# Reading the interface of a minibinder against a Sel1 repeat protein

The target, a Sel1 repeat family protein from Hyphomonadaceae: MPFADYSVDLATMLHSESAPEELYQAGLVYATGLNVEIDLIAAHKWFNLAALRGSEEAKAQRAEMAEMMSTDEVKQALQAAREWLKLMN

The starting binder, 68 residues long: DVLERELKVVVAVIRRAVETHGIDKEPFEALEAELNRIVATGGSQEEKEAAHEKLMELFRAVMEEIEQ

This is the structural model for those sequences.
Amino acid sequence: MPFADYSVDLATMLHSESAPEELYQAGLVYATGLNVEIDLIAAHKWFNLAALRGSEEAKAQRAEMAEMMSTDEVKQALQAAREWLKLMN
Amino acid sequence: DVLERELKVVVAVIRRAVETHGIDKEPFEALEAELNRIVATGGSQEEKEAAHEKLMELFRAVMEEIEQ
């Protein structure tokens, strides 16, 4: 599924049945600002969720991003991922 | 500088994606060198925004490769 044409509603299209690759690609989109506003907290969250589902690519990106984010931003991203998981399950 | 950090993050994310998916690095490396020069010399807001647009075009091509 190409994310290049998607708008600000990208996060609402992702759900508990989304493939790890879809979550990984969402992380890439938010980290780079491709057709959305850059949001590092959202990007880390989606990479984290993709990694939890087995994406090795997302695990690497998550680590890279954490090095460039403040500890407060990382904590916010971790909390957002936990909250998303509660809502999806 | 907020824009500078955002550019650094974008570069790092694209670099890892290119490496992970075996995509041709040459166009990315040329753009990375340009960005490093802009950041090091304190380039104008306009230069940083232009570099970001080039990164987005490159990244769009990277995303198409990943989806294949």
């Amino acid at each position: 599924m190409p994310f290049a044409d998607y708008s600000v509603d990208l996060a609402t299209m992702l759900h508990s049945e989304s493939a790890p690759e879809e979550l990984y690609q969402a992380g890439l989109v938010y980290a780079t600002g491709l057709n959305v506003e850059i949001d590092l907290i959202a990007a880390h969250k989606w990479f984290n969720l993709a990694a939890l589902r087995g994406s090795e690519e997302a695990k690497a990106q998550r680590a890279e991003m954490a090095e460039m984010m403040s500890t407060d931003e990382v904590k916010q991203a971790l909390q957002a991922a936990r909250e998303w998981l509660k809502l999806m399950n | 500088d907020v824009l500078e950090r955002e550019l650094k993050v974008v570069v790092a994310v694209i670099r890892r994606a290119v490496e992970t998916h075996g995509i041709d690095k040459e166009p990315f490396e040329a753009l990375e060198a340009e960005l490093n020069r802009i950041v090091a010399t304190g380039g104008s807001q306009e230069e940083k925004e232009a570099a970001h647009e080039k990164l987005m075009e490159l990244f769009r091509a990277v995303m198409e490769e990943i989806e294949q």

The binder lays its first and third helices across a largely nonpolar target surface that includes Leu28, Thr32, Leu34, Ile38, Leu40 and Met68. The site also has acidic residues, and two of them, target Glu73 and Glu64, form salt bridges with binder Arg5 and Arg16, respectively.

Every structure here is a model, and every verdict on binding is predicted from it rather than measured. Each mutant is made from the baseline, the best design so far, and compared with it.

## 1. p.Thr20Arg

The edit p.Thr20Arg, in helix 1, is predicted to be deleterious. Binder Thr20 rests against target Glu57, so arginine might seem a natural partner, but the mutant cannot be placed reliably on the target. With no new contacts to inspect, the cause stays open. A nearby opposite charge does not guarantee a salt bridge, and Thr20 stays.

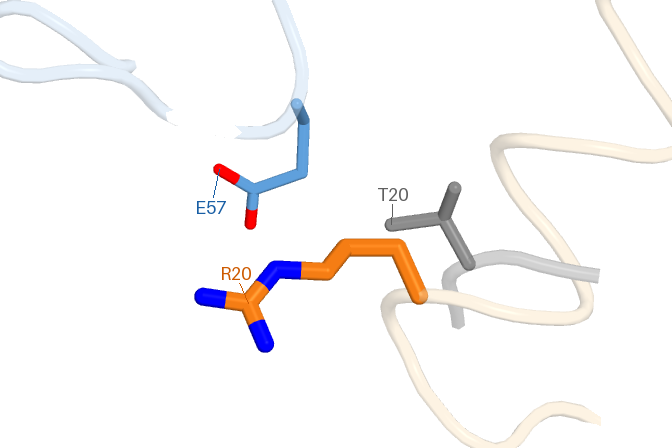
The edit p.Thr20Arg beside target Glu57, with the old side chain gray, the new one orange and the target blue. Dashes in these pictures mark polar contacts in a single prediction; the text counts only contacts that most of the models share.

## 2. p.Met56Lys

With p.Met56Lys, in helix 3, the mutant comes out ahead in the prediction and becomes the baseline. Methionine lies against target Thr32 and Leu34, whereas lysine meets Gly33 in the target's loop. Elsewhere, binder Arg5 gains a hydrogen bond to the backbone of target Met68. Lysine may suit this spot because its hydrocarbon stem can follow the loop while its charge stays in water.

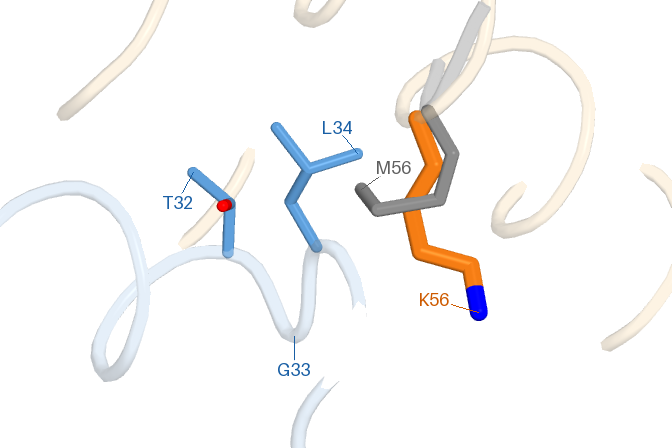
The edit p.Met56Lys with target Thr32, Gly33 and Leu34.

## 3. p.His21Trp

The modelled interaction gets much weaker with p.His21Trp. In the baseline, this helix 1 histidine only grazes target Tyr24 and Glu57. Tryptophan makes fuller contact with that tyrosine, but binder Ala12 loses its contact with target Met68. The larger ring may be shifting the helix, buying local packing at a cost farther along. His21 is retained.

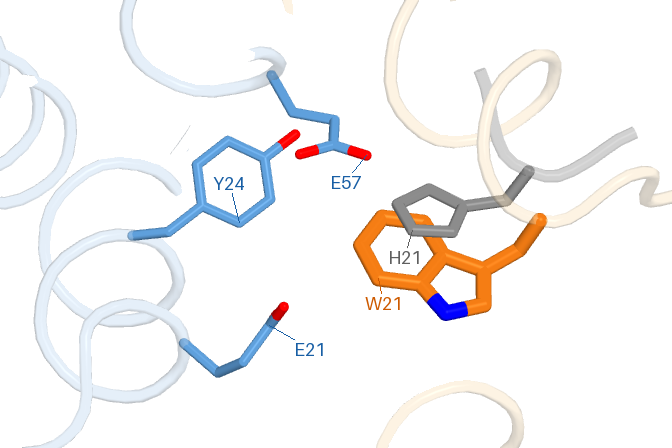
The edit p.His21Trp with target Glu21, Tyr24 and Glu57.

## 4. p.Arg5Asn and p.Lys56Glu

Together, p.Arg5Asn in helix 1 and p.Lys56Glu in helix 3 are predicted to be very harmful. In the baseline, Arg5 holds target Glu73 and the backbone of Met68, while Lys56 touches target Gly33. The mutant has no dependable bound arrangement. Removing two positive charges and adding a negative one plausibly suits an acidic site poorly, but the blame cannot be divided. Neither edit is kept.

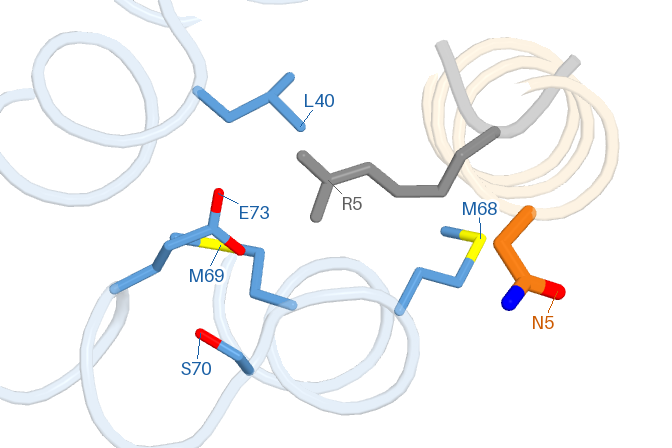
The edit p.Arg5Asn, laid onto the baseline pose, near target Leu40, Met68 and Glu73.

## 5. p.Val2Glu

Near the start of helix 1, p.Val2Glu is predicted to be beneficial and is carried forward. Neither valine nor glutamate makes a lasting contact with the target, so the contacts do not explain the gain. Glutamate is generally favorable in the first turn of a helix, which offers one possible indirect reason.

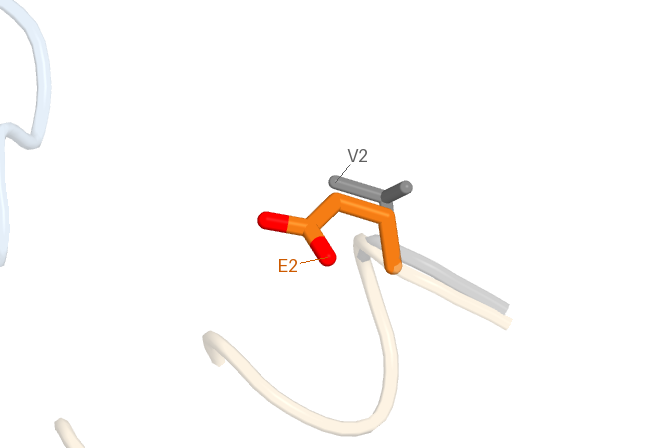
The edit p.Val2Glu, with no target residue close enough to be drawn.

## 6. p.Arg5Ala

The p.Arg5Ala mutant falls far behind in the prediction and is dropped. Alanine's methyl group can reproduce neither the salt bridge to target Glu73 nor a side-chain hydrogen bond to the backbone of target Met68, and no convincing complex emerges. Because this edit stands alone, it shows that losing Arg5 is enough to upset the modelled interface.

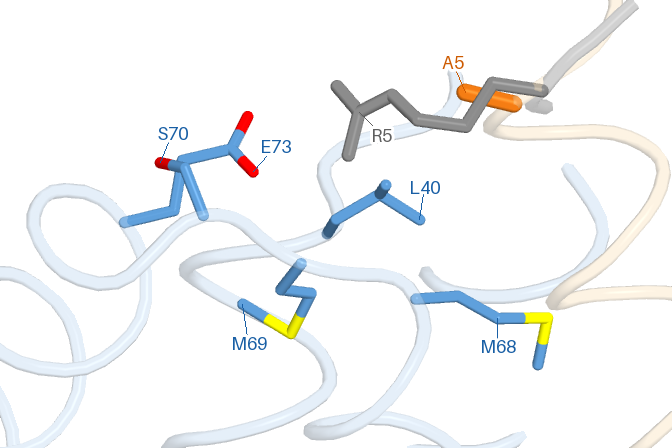
The edit p.Arg5Ala, laid onto the baseline pose, near target Met68, Ser70 and Glu73.

## 7. p.Arg60Leu

In helix 3, p.Arg60Leu is predicted to be strongly deleterious. Binder Arg60 leans on target Leu34, a contact that leucine might be expected to preserve, yet the mutant's position on the target becomes uncertain. Arginine's reach or charge may matter, although its contact does not reveal which. The baseline is unchanged.

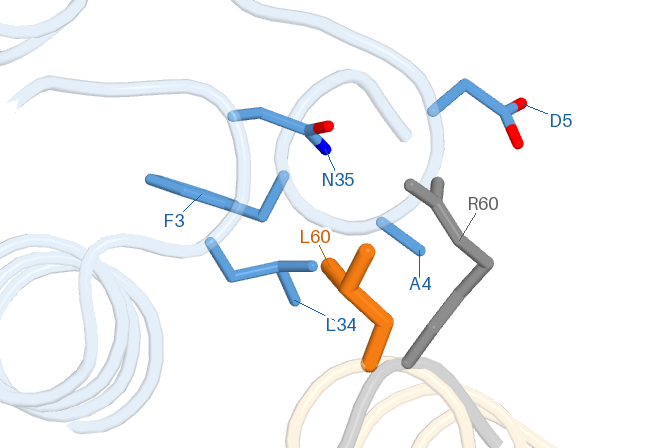
The edit p.Arg60Leu, laid onto the baseline pose, near target Phe3, Asp5 and Leu34.

## 8. p.Ala17Leu and p.Glu67Phe

Combining p.Ala17Leu in helix 1 with p.Glu67Phe in helix 3 makes the modelled interaction much stronger, and both edits join the baseline. The old side chains hardly reach the target. Now Leu17 sits against target Leu28, and Phe67 nestles among target Glu21, Tyr24, Gln25 and Leu28. Binder His21 also gains packing and a hydrogen bond with target Glu57, while binder Val13 leaves target Ala31.

The likely benefit is that two helices now cover an underused patch with nonpolar side chains. Neither edit is tested alone, so the credit belongs to the pair.

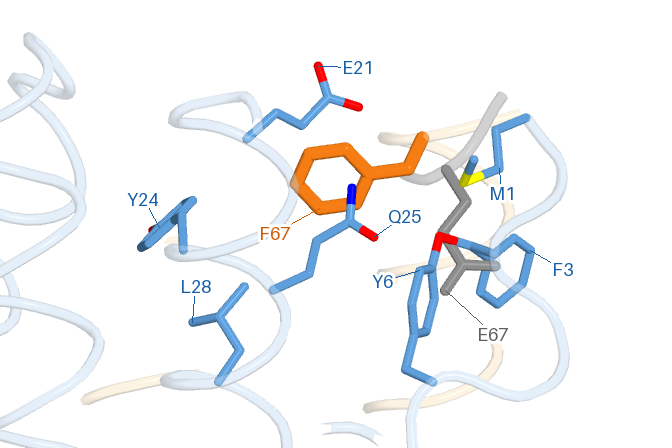
The edit p.Glu67Phe with target residues including Glu21, Tyr24, Gln25 and Leu28.

## 9. p.Leu17Tyr and p.Lys56Tyr

The mutant carrying p.Leu17Tyr and p.Lys56Tyr comes out far behind in the prediction and is set aside. Tyr17 keeps leucine's contact with target Leu28 and adds Tyr24. Tyr56 touches target Gly33 and Leu34, as lysine does by now, and adds a hydrogen bond to Asn35. Binder Val13 and Ile14 also pick up target Ala31 and Thr32, respectively.

However, binder His52 loses its hydrogen bond to the target Thr32 backbone and its contact with Ile38, and binder Phe59 comes off target Leu28. One or both rings may displace neighbors whose contacts are worth more than the new ones.

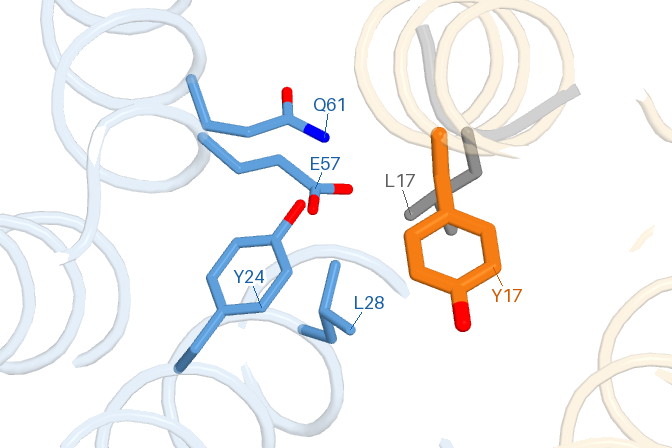
The edit p.Leu17Tyr with target Tyr24, Leu28, Glu57 and Gln61.

## 10. p.Arg16Ser

The helix 1 edit p.Arg16Ser is predicted to be harmful. Arginine runs along target Ala60 and Gln61 and pairs with Glu64, whereas serine merely brushes Gln61. Binder Val13 also loses its packing and backbone hydrogen bond with that glutamine. Charge and bulk disappear together, so either could account for the decline. Arg16 stays.

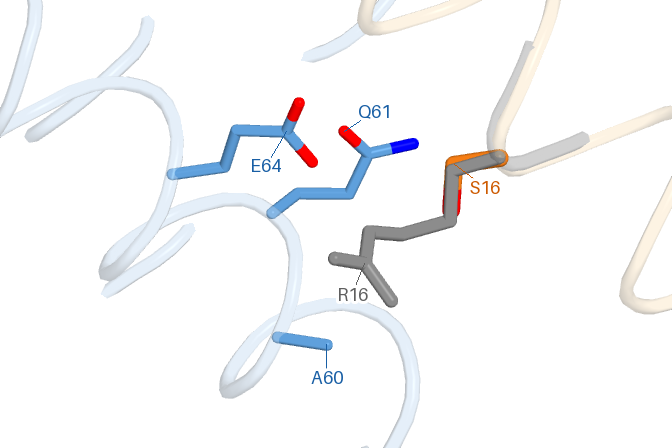
The edit p.Arg16Ser with target Ala60, Gln61 and Glu64.

## 11. p.Val10Leu

With p.Val10Leu, in helix 1, the modelled interaction weakens sharply. Both side chains touch target Thr32, and binder Arg5 and Val9 gain contacts with target Leu40 and Ala31, respectively. But binder Val13 loses its hold on target Gln61, and binder His52 its hydrogen bond to the target Thr32 backbone. The space seems sized for valine, which is kept: even one extra carbon may change how a helix seats.

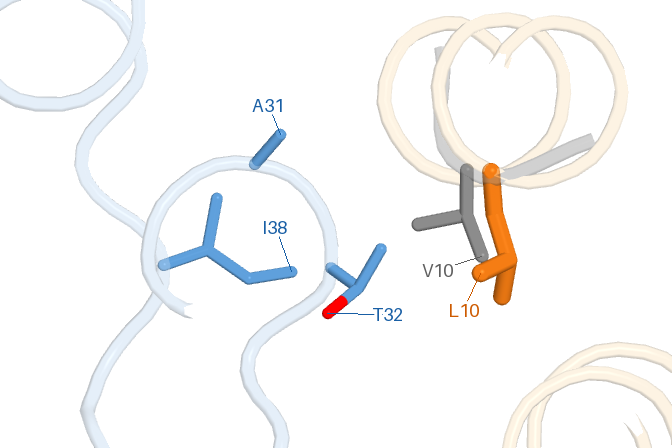
The edit p.Val10Leu with target Ala31, Thr32 and Ile38.

## 12. p.Arg5Val

The edit p.Arg5Val is predicted to be highly deleterious and is not adopted. Valine makes no consistent target contact in place of arginine's links to Met68 and Glu73. The losses spread, as binder Val13 parts from target Gln61 and binder His52 from target Ile38. This suggests that Arg5 helps position the binder well beyond its own corner of the site.

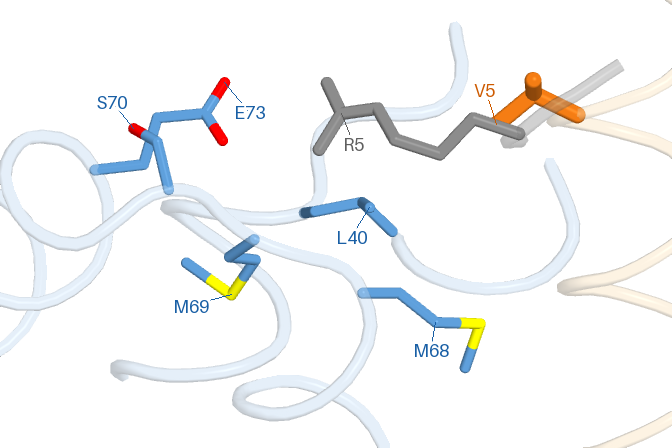
The edit p.Arg5Val near target Leu40, Met68 and Glu73.

## 13. p.Glu6Tyr

In helix 1, p.Glu6Tyr is predicted to be neutral. Glutamate already lies against target Ile38, and tyrosine keeps that contact while extending to target Leu40. The added packing brings no clear advantage, so the position appears tolerant and the baseline keeps Glu6.

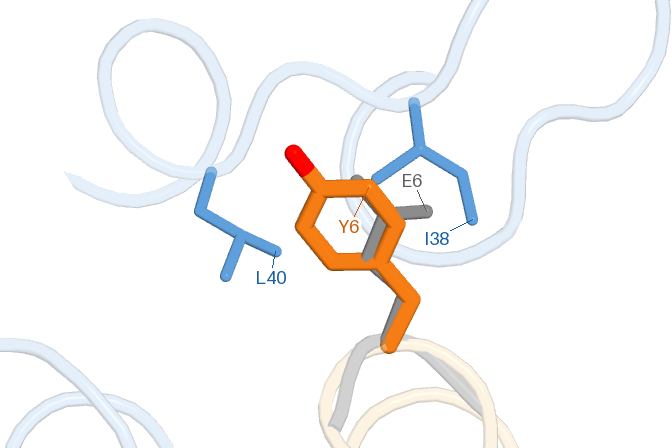
The edit p.Glu6Tyr with target Ile38 and Leu40.

## 14. p.Lys8Arg

The p.Lys8Arg mutant comes out about level in the prediction. Either side chain at this helix 1 position only skims target Met68, and the positive charge is conserved. A salt bridge appears between binder Arg15 and target Glu64, perhaps adding little because binder Arg16 already engages that glutamate. Lys8 remains.

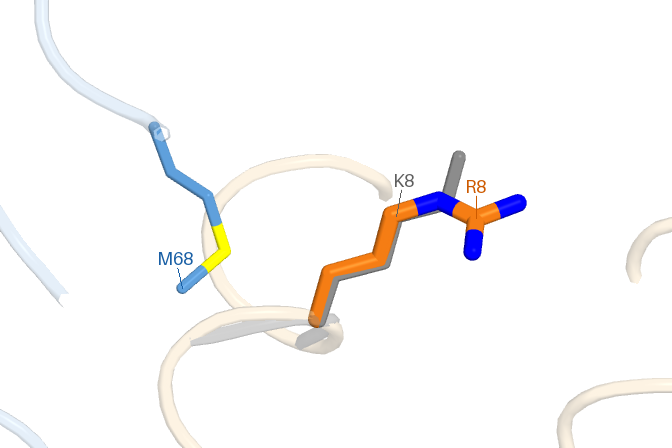
The edit p.Lys8Arg beside target Met68.

## 15. p.Lys8Arg and p.Arg16Leu

Pairing p.Lys8Arg with p.Arg16Leu is predicted to be harmless, with no clear gain, so the baseline stands. Arg8 again scarcely meets target Met68. Leu16 gives up the salt bridge to target Glu64 but preserves the packing against Ala60 and Gln61, and binder Arg15 again pairs with Glu64.

Since p.Lys8Arg alone is neutral, leucine seems an adequate replacement in this setting. The contrast with serine suggests that packing matters at position 16, although Arg15 may be covering for the missing charge.

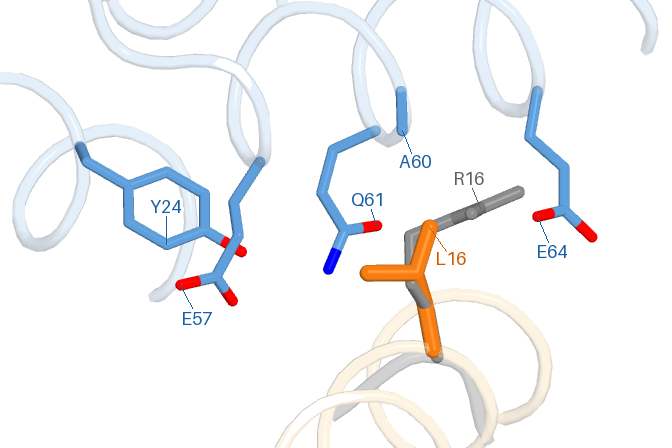
The edit p.Arg16Leu near target Ala60, Gln61 and Glu64.

## 16. p.Arg5Tyr

The modelled interaction gets far weaker with p.Arg5Tyr, and arginine is retained. Tyrosine keeps a hydrogen bond to the target Met68 backbone but cannot form the salt bridge to Glu73. Binder Arg16 and Lys56 gain interactions with target Glu64 and Gly33, while binder Val13 loses packing with target Gln61, and binder His21 and His52 lose their hydrogen bonds to the target. The backbone bond at position 5 is apparently not enough, which points to the charge pair.

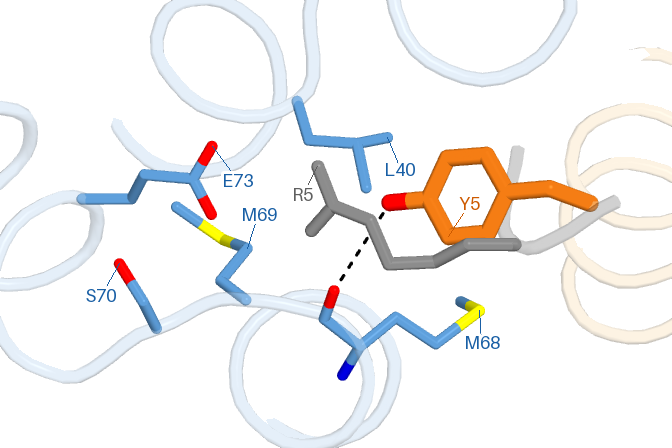
The edit p.Arg5Tyr near target Met68, Met69 and Glu73.

## 17. p.Phe67Tyr

In helix 3, p.Phe67Tyr is predicted to make little difference. Tyrosine keeps target Glu21 and Gln25, trades Tyr24 and Leu28 for Pro2 and Phe3, and forms a hydrogen bond to that glutamate. The gains and losses seem to balance, and Phe67 stays in the baseline.

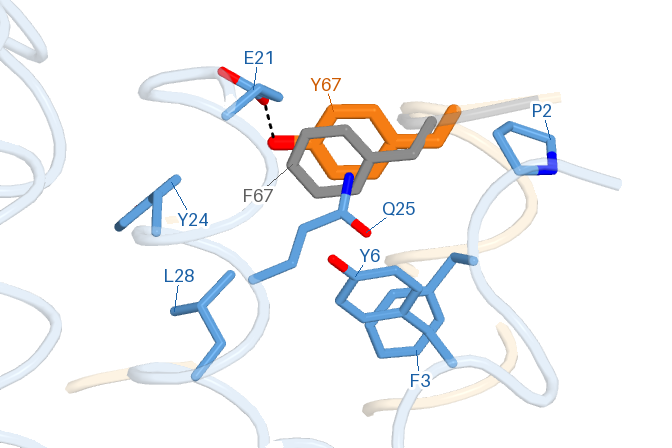
The edit p.Phe67Tyr near target Pro2, Phe3, Glu21, Tyr24, Gln25 and Leu28.

## The resulting design

The best design overall: DELERELKVVVAVIRRLVETHGIDKEPFEALEAELNRIVATGGSQEEKEAAHEKLKELFRAVMEEIFQ

This is mutant 8, which carries p.Val2Glu, p.Ala17Leu, p.Met56Lys and p.Glu67Phe. It comes out far ahead of the start in the prediction, and its interface is modelled with confidence.

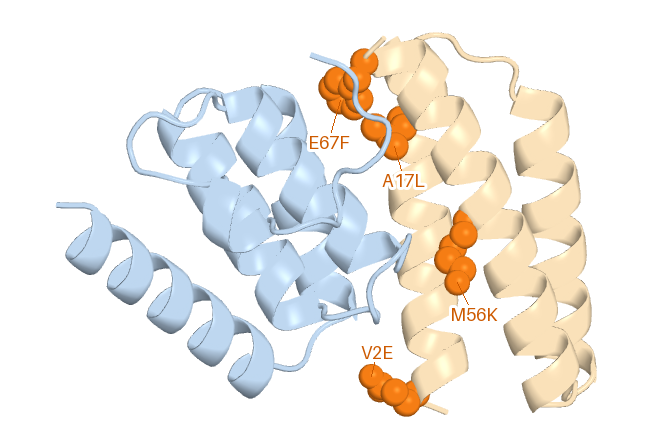
The whole final complex, with the target pale blue, the binder pale orange and side chains that differ from the start as orange spheres.

## What this target wants from a binder

On helix 1, the predictions favor arginine at position 5, reaching target Glu73 and the Met68 backbone. They favor compact valine at position 10 against target Thr32, and a side chain at 16 long enough to cover target Ala60 and Gln61. Binder Val13 also holds Gln61, a contact lost in several mutants predicted to be weaker, while binder Thr20 and His21 sit by target Glu57.

Around target Leu28, the predictions favor leucine at binder position 17 together with an aromatic ring at 67, where phenylalanine and tyrosine fare alike. Binder Phe59 and Met63 share this patch, though neither is varied. Along the target loop at Gly33 and Leu34, the preferred binder residues are Lys56 and Arg60. Away from the interface, glutamate is favored over valine at position 2.

The models argue against replacing binder Arg5, shrinking Arg16 to serine, swapping Arg60 for leucine, adding bulk at positions 10, 20 or 21, and placing tyrosines at both 17 and 56. They favor filling unused space while leaving the established anchors in place.